The starting design was a 94-residue helical minibinder directed against a polyketide cyclase/dehydrase/lipid transport protein from Actinomycetes, or possibly one domain of it.

Target sequence: MRPMFEVDGVVRAPLSEVTDLVLTVHAQAVQPDGYQVHVDVDRDRRTLGVQGNWWYRGEYRLEPDPAGTRIVYSVFNVAKRGRALVPLANKLFIGYRESMRRALAEMIRDLERKLA

Starting binder sequence: GRFSPRLREIAEIAIEFALRVDPDDPEEVRDAINAAGDFAYSYARAGMLDEAELAPAMAYLLRRKFGVPADEAYRDNPYYGELERLYEEVKRRR

Computed backbone of the complex, before any changes:
């Protein structure tokens, strides 16, 4: 399955520490009040997945990097019905990838602060 | 008037999609409400916070318009009143 959008960045911290923090603390932080989403954690693949109730799935994947830990942040369209409508609403996604990049950069800074 | 031009454009697109929903088809109604919720969540995760706040107001509006139970706390969302007015305006254009 190909993502609609994908960005990545590097956390200057060891893979095991970043993975543990993302799969425990961040996994809790992605659960919103008042809107039920499905959160899944796969420690063997080092992934945190968050799936909505129709089209949305977001994933964070942790990988080794020479400078520490690479985080890959992907958004997928997983709609079973009206799947084609999500890409056709292109105006709803103007600036979305760039916002993902900024959000990931902020997450990386927060992780580095916590692990400092 | 809390809508920026960008936020108004998103709201109008969402309303146009909602107005295509068959109100007598429960599956379509559910999908529309879930789509609004998924957009809200996706915007929040991408740090698009104004857009993220609009989408819960949209989901609440849709629940009210389709007769689906809704959490009344969302009535106090800062975008809801203007969103409801826009919904009726767009509906009249059709």
């Amino acid at each position: 399955m190909r993502p609609m959008f994908e960005v990545d960045g590097v956390v200057r911290a060891p893979l095991s520490e970043v993975t543990d923090l993302v799969l425990t603390v961040h996994a809790q932080a992605v659960q919103p009040d008042g809107y039920q989403v499905h959160v899944d954690v796969d420690r063997d693949r080092r992934t945190l997945g968050v799936q909505g109730n129709w089209w949305y799935r977001g994933e964070y994947r942790l990988e080794p990097d020479p400078a520490g830990t690479r985080i890959v942040y992907s958004v997928f369209n997983v709609a079973k019905r009206g799947r084609a409508l999500v890409p056709l609403a292109n105006k709803l996604f103007i600036g979305y990838r760039e916002s993902m990049r900024r959000a990931l950069a902020e997450m990386i800074r927060d992780l580095e602060r916590k692990l400092a | 008037g809390r809508f920026s031009p960008r936020l108004r454009e998103i709201a109008e697109i969402a309303i146009e999609f909602a107005l295509r929903v068959d109100p007598d088809d429960p599956e379509e109604v559910r999908d529309a409400i879930n789509a609004a919720g998924d957009f809200a969540y996706s915007y929040a995760r991408a740090g698009m916070l104004d857009e993220a706040e609009l989408a819960p107001a949209m989901a609440y509006l849709l629940r009210r318009k389709f007769g689906v139970p809704a959490d009344e706390a969302y009535r106090d969302n800062p975008y809801y009143g203007e969103l409801e007015r826009l919904y009726e305006e767009v509906k009249r254009r059709r």

All structures and binding effects described here were inferred by computation, not observed in experiments.

The binder's second helix formed most of the interface, lying against the target's Gly52–Tyr56 stretch and nearby residues, including Tyr35 and Tyr96. Its first helix met target Lys91 and Leu92. Each round compared one binder mutation with the incumbent, the best design up to that point.

## Round 1: position 46

The mutation p.Ala46Val enlarged a second-helix residue that touched only target Tyr96. The variant ranked higher and became the incumbent. Valine kept that contact and also reached target Tyr73, Ser99 and Met100, probably filling a largely nonpolar space that alanine had left open.

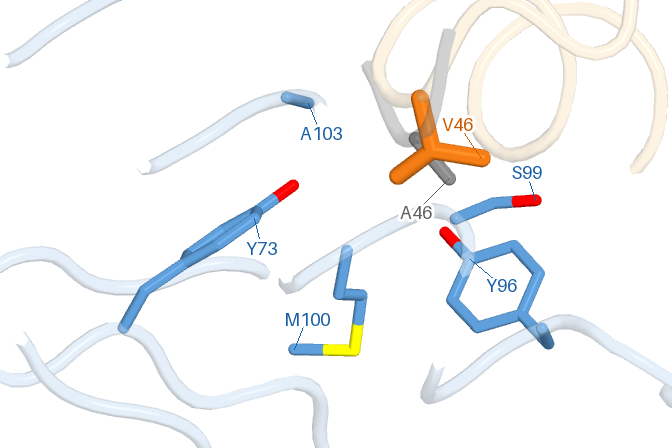
The p.Ala46Val site with target Tyr73, Tyr96, Ser99 and Met100, showing the old side chain in gray, the new one in orange and target residues in blue. The close-ups each come from a single predicted structure, whose polar contacts are dashed; the text counts only contacts that most of the models share.

## Round 2: position 10

In the first helix, p.Ile10Leu replaced a side chain resting on target Leu92. The ranking was essentially unchanged, and isoleucine stayed. Leucine made the same contact, suggesting that either branching pattern suited this hydrophobic spot.

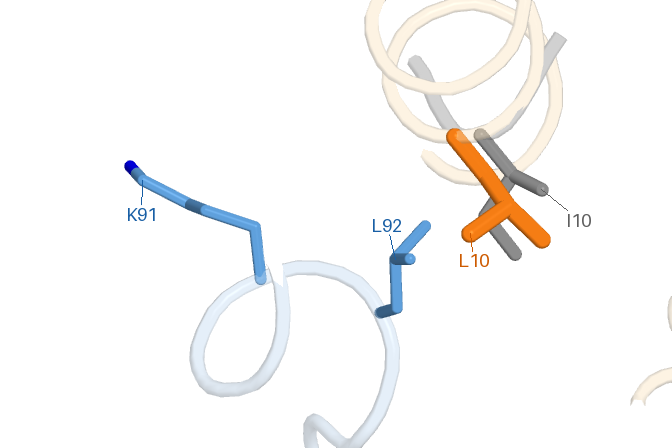
The p.Ile10Leu site with target Lys91 and Leu92.

## Round 3: position 27

Glu27, in the second helix, formed a salt bridge with target Arg81 before p.Glu27Leu. The calculation favored neither version, so glutamate remained. Leucine had no lasting target contact, which implied that the salt bridge contributed little.

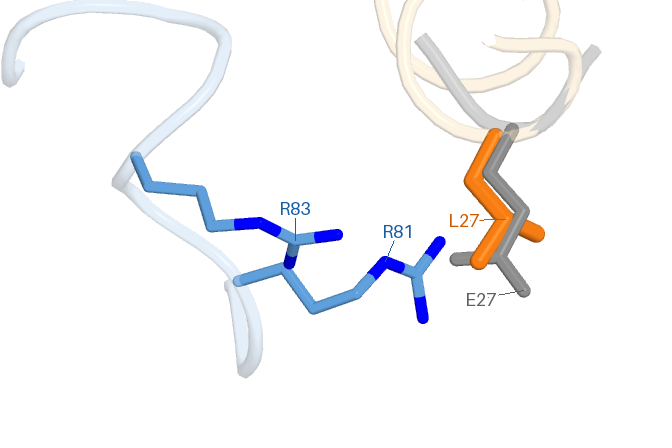
The p.Glu27Leu site with target Arg81 and Arg83.

## Round 4: position 38

The mutation p.Asp38Asn neutralized a second-helix carboxylate. Asp38 hydrogen-bonded to target Tyr35 and to the backbone of target Asn53, Trp54, Trp55 and Tyr56. By the model, the variant was far less likely to bind, and it was dropped.

Asparagine bonded to Asn53 but kept only the Trp55 and Tyr56 backbone bonds, and lost Tyr35. Binder Ala40 gained a contact with Tyr35, while binder Asn34 lost its bond to that residue and binder Glu9 its salt bridge to target Lys91. A carboxylate can accept hydrogen bonds from several backbone NH groups at once, and a neutral amide probably could not sustain that network.

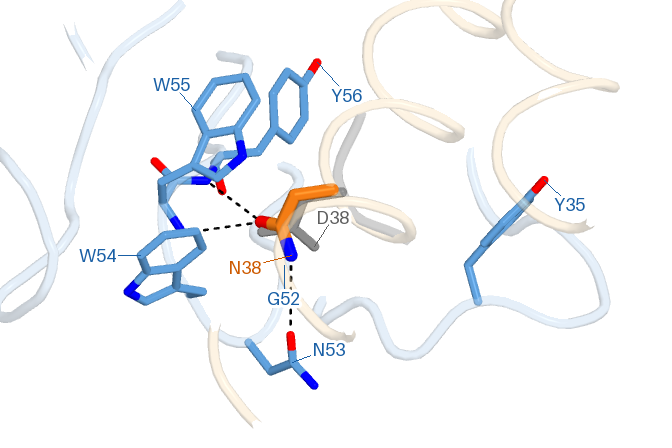
The p.Asp38Asn site with target Tyr35 and Gly52 through Tyr56.

## Round 5: position 20

Next, p.Arg20Val altered a first-helix residue with no persistent target contact. The variant ranked level with the incumbent and was not kept. Valine also stayed clear of the target, consistent with a position of little importance to the interface.

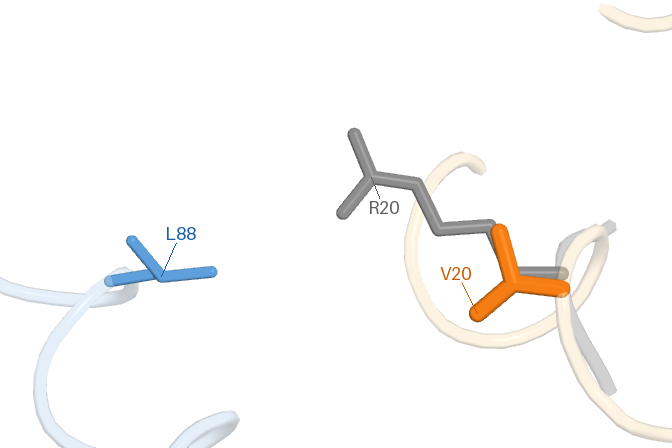
The p.Arg20Val site with target Leu88.

## Round 6: position 17

The mutation p.Phe17Val removed a first-helix ring that lay against target Leu85 in the incumbent. The ranking held steady, and phenylalanine was retained. Valine touched target Leu88 instead, so one hydrophobic contact apparently substituted for another.

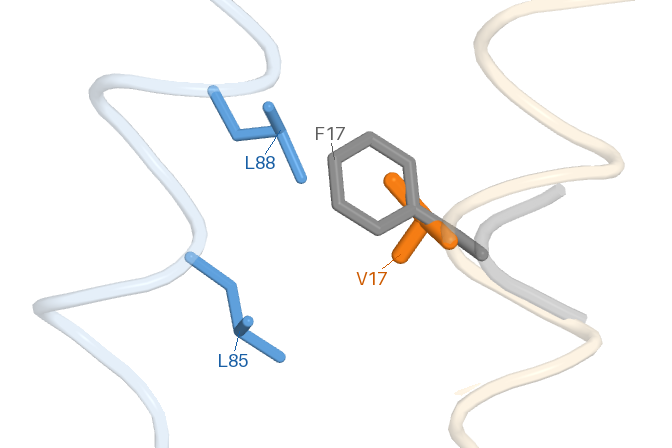
The p.Phe17Val site with target Leu85 and Leu88.

## Round 7: position 14

With p.Ala14Gly, the first helix lost a methyl group that had no regular contact with the target. The calculation favored this variant, and it became the incumbent. Glycine made no contact either, and the salt bridge between binder Glu27 and target Arg81 disappeared. The contacts did not explain the gain, particularly as glycine usually destabilizes helices.

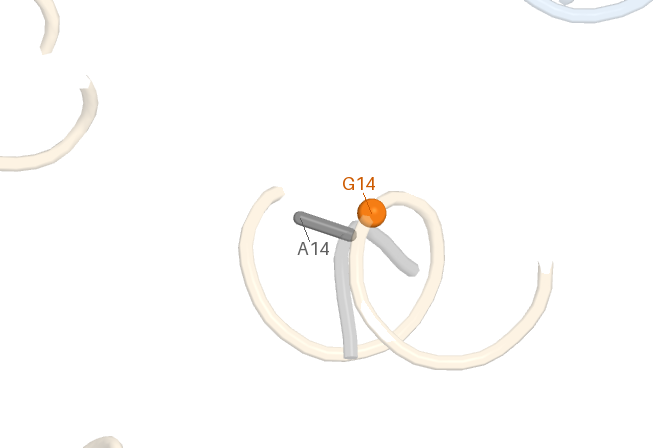
The p.Ala14Gly site, with no target residue near enough to be drawn.

## Round 8: position 17

The mutation p.Phe17Tyr added a hydroxyl to the ring, which now touched target Leu85 and Val86. The variant was about as likely to bind, by the model, and was set aside. Tyrosine retained only Leu85. Together with round 6, this suggested a loose contact that accepted varied side chains.

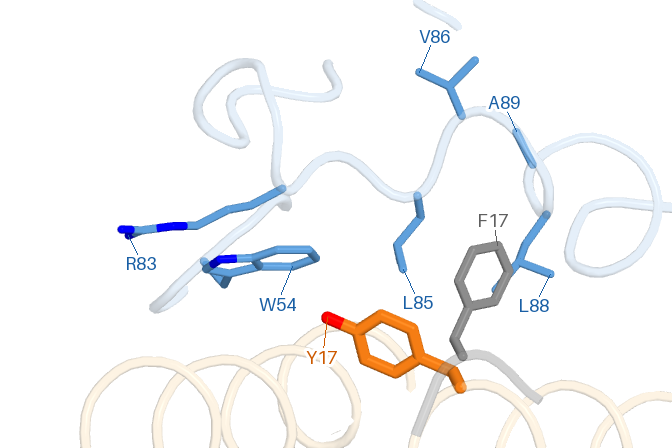
The p.Phe17Tyr site with target residues including Leu85, Val86 and Leu88.

## Round 9: position 63

In the third helix, p.Arg63Lys exchanged a basic residue that did not engage the target. The ranking stayed about the same, as expected for a conservative change off the interface, and arginine was kept. Lysine made no contact, although binder Glu27 regained target Arg81 and binder Arg45 bonded to target His26.

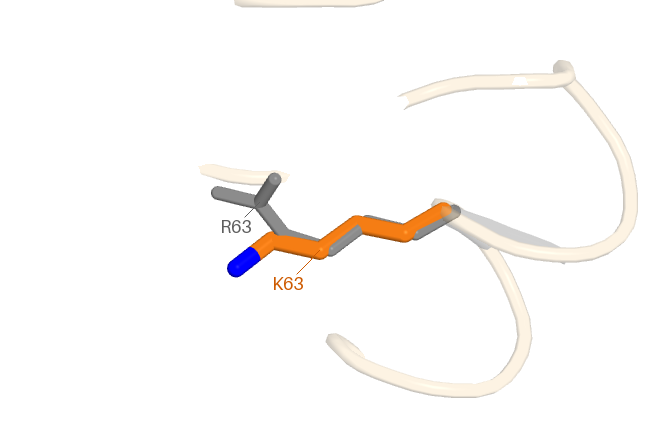
The p.Arg63Lys site, with no target residue near enough to be drawn.

## Round 10: position 45

Arg45, in the second helix, leaned on target Val30 before p.Arg45Tyr. The calculation showed no clear preference, and the incumbent stood. Tyrosine hydrogen-bonded to target His26 and Tyr60 and packed against Val30, Tyr60 and Tyr73. However, the backbone of binder Ser42 lost its bond to target Tyr96, which may have offset those additions.

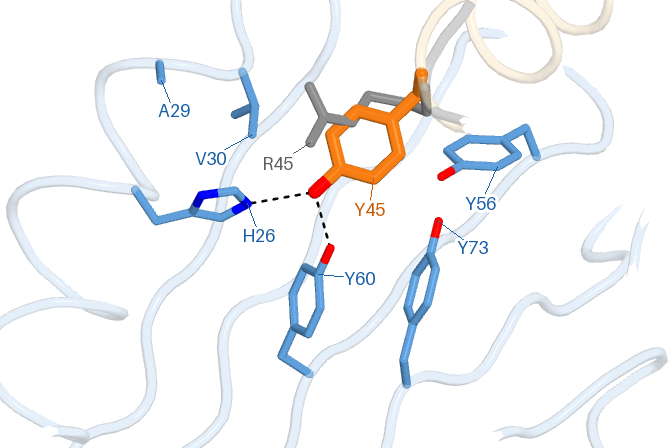
The p.Arg45Tyr site with target His26, Val30, Tyr60 and Tyr73.

## Round 11: position 39

The mutation p.Phe39Tyr modified a second-helix ring seated against target Trp55, Leu92 and Phe93. The two designs ranked alike, so phenylalanine remained. Tyrosine preserved all these contacts without adding a hydrogen bond to the target, suggesting that the shared ring did the work.

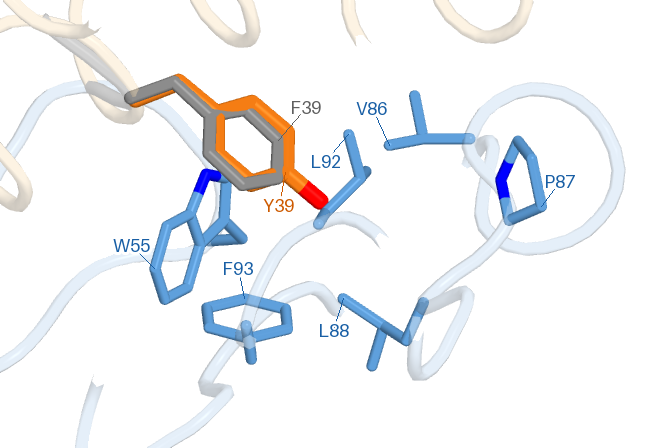
The p.Phe39Tyr site with target Trp55, Leu92 and Phe93.

## Round 12: position 45

Through p.Arg45Lys, the residue touching target Val30 was shortened but kept its charge. The model rated binding about equally likely, and the mutation was not adopted. Lysine lay against target Tyr60 instead. Elsewhere, target Arg81 paired with binder Glu27 but also approached the like-charged binder Arg30. Position 45 seemed to accommodate different arrangements equally well.

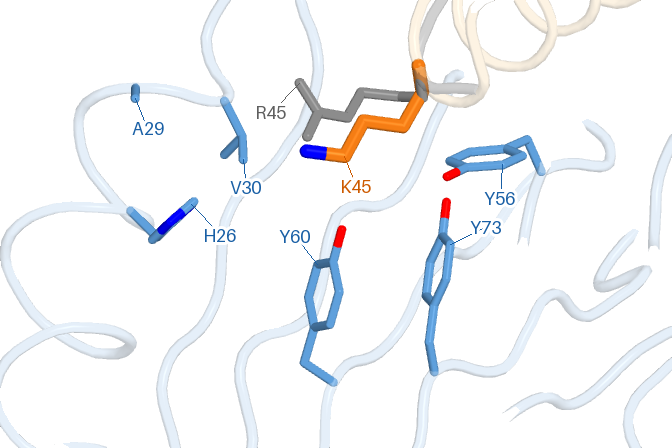
The p.Arg45Lys site with target His26, Val30 and Tyr60.

## Round 13: position 31

The mutation p.Asp31Tyr put an aromatic ring in place of a small second-helix acid that touched target Trp54. It was strongly disfavored by the calculation and discarded. Tyrosine contacted both Trp54 and target Arg81, and binder Arg45 gained a bond to target Tyr60, so lost contacts did not account for the drop. The ring's bulk, or the missing negative charge near Arg81, may have been responsible.

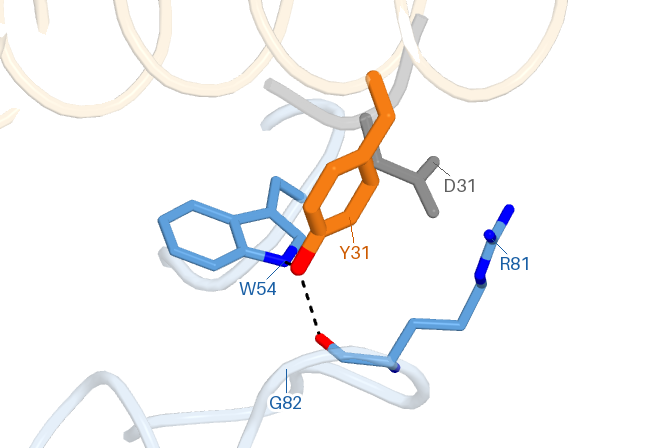
The p.Asp31Tyr site with target Trp54, Arg81 and Gly82.

## Round 14: position 31

At the same site beside target Trp54, p.Asp31Glu lengthened the acid by one methylene. This variant ranked on a par with the incumbent, and aspartate stayed. Glutamate kept the Trp54 contact and formed a salt bridge with target Arg81. The position therefore appeared to suit an acid of either length, with no evident reward for the bridge itself.

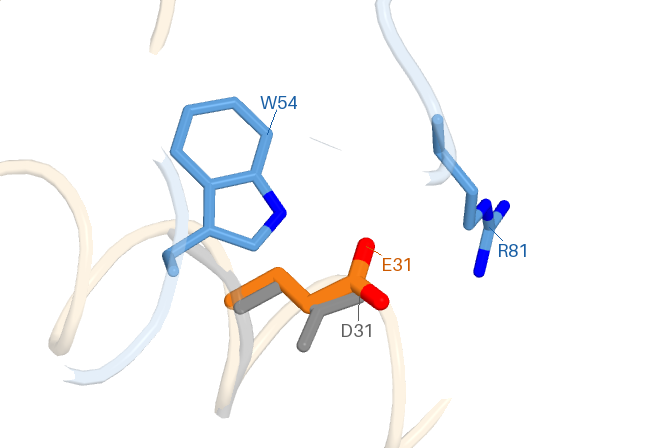
The p.Asp31Glu site with target Trp54 and Arg81.

## Round 15: position 21

The mutation p.Val21Asp introduced a charge in the loop after the first helix, where valine had no sustained target contact. The variant ranked far lower and was rejected. Aspartate did not engage the target either, leaving the result unexplained by contacts. Valine may have supported the binder's own fold through hydrophobic packing.

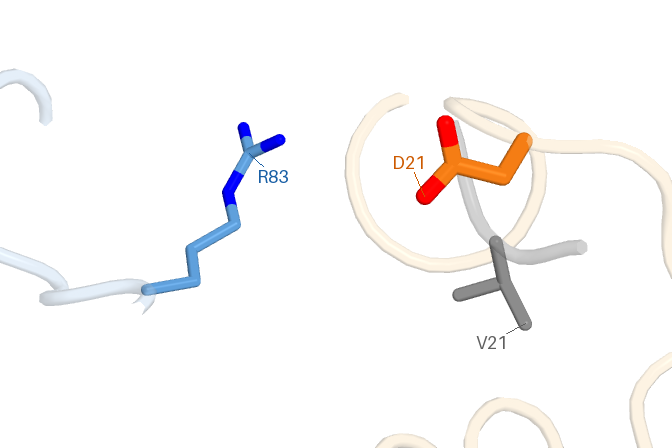
The p.Val21Asp site with target Arg83.

## Round 16: position 56

The mutation p.Pro56Ala replaced a third-helix proline that had no steady contact with the target. By the model, the variant was more likely to bind, and it became the incumbent. Alanine also remained off the interface, while binder Arg45 gained hydrogen bonds to target His26 and Tyr60. Each bond had appeared before without a gain, so their role was uncertain. Restoring the backbone NH that proline lacks may have steadied the helix.

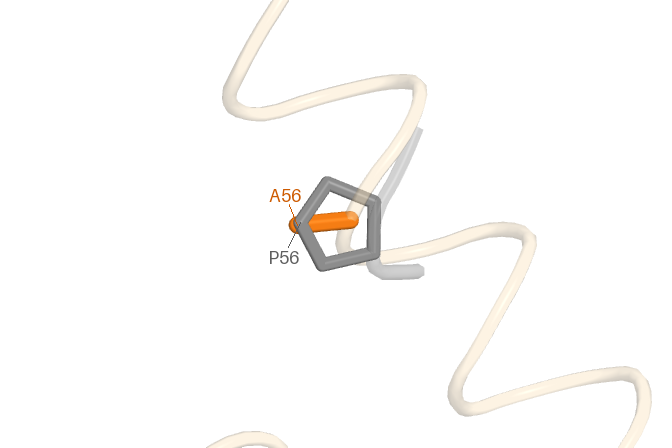
The p.Pro56Ala site, with no target residue near enough to be drawn.

## The final design

The best design carried p.Ala14Gly, p.Ala46Val and p.Pro56Ala. It ranked far higher than the starting design, and its interface was predicted with confidence.

Final binder sequence: GRFSPRLREIAEIGIEFALRVDPDDPEEVRDAINAAGDFAYSYARVGMLDEAELAAAMAYLLRRKFGVPADEAYRDNPYYGELERLYEEVKRRR

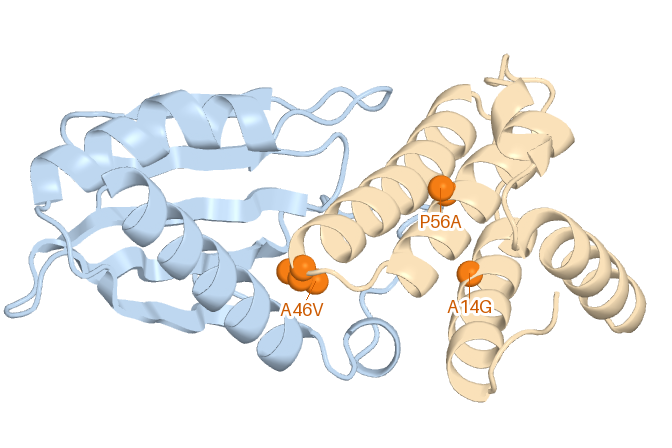
The final complex, with the target in pale blue, the binder in pale orange and side chains that differ from the start as orange spheres.

## What the predictions favored

The predictions favored an interface centered on the binder's second helix, with aspartate at position 38 bonding to the target's Asn53–Tyr56 backbone. Position 39 suited an aromatic ring against target Trp55, Leu92 and Phe93, and position 46 preferred valine to alanine beside target Tyr96, Ser99 and Met100. Binder Tyr41, Ser42 and Tyr43 supplied further packing and hydrogen bonds, though none was varied.

Position 31 accepted either acid, and position 10 either isoleucine or leucine against target Leu92. Positions 17 and 45 were permissive, and salt bridges to target Arg81 brought no clear benefit. Away from the interface, the calculation favored Gly14 and Ala56. The changes it argued against were an amide at position 38, tyrosine at 31 and aspartate in place of Val21.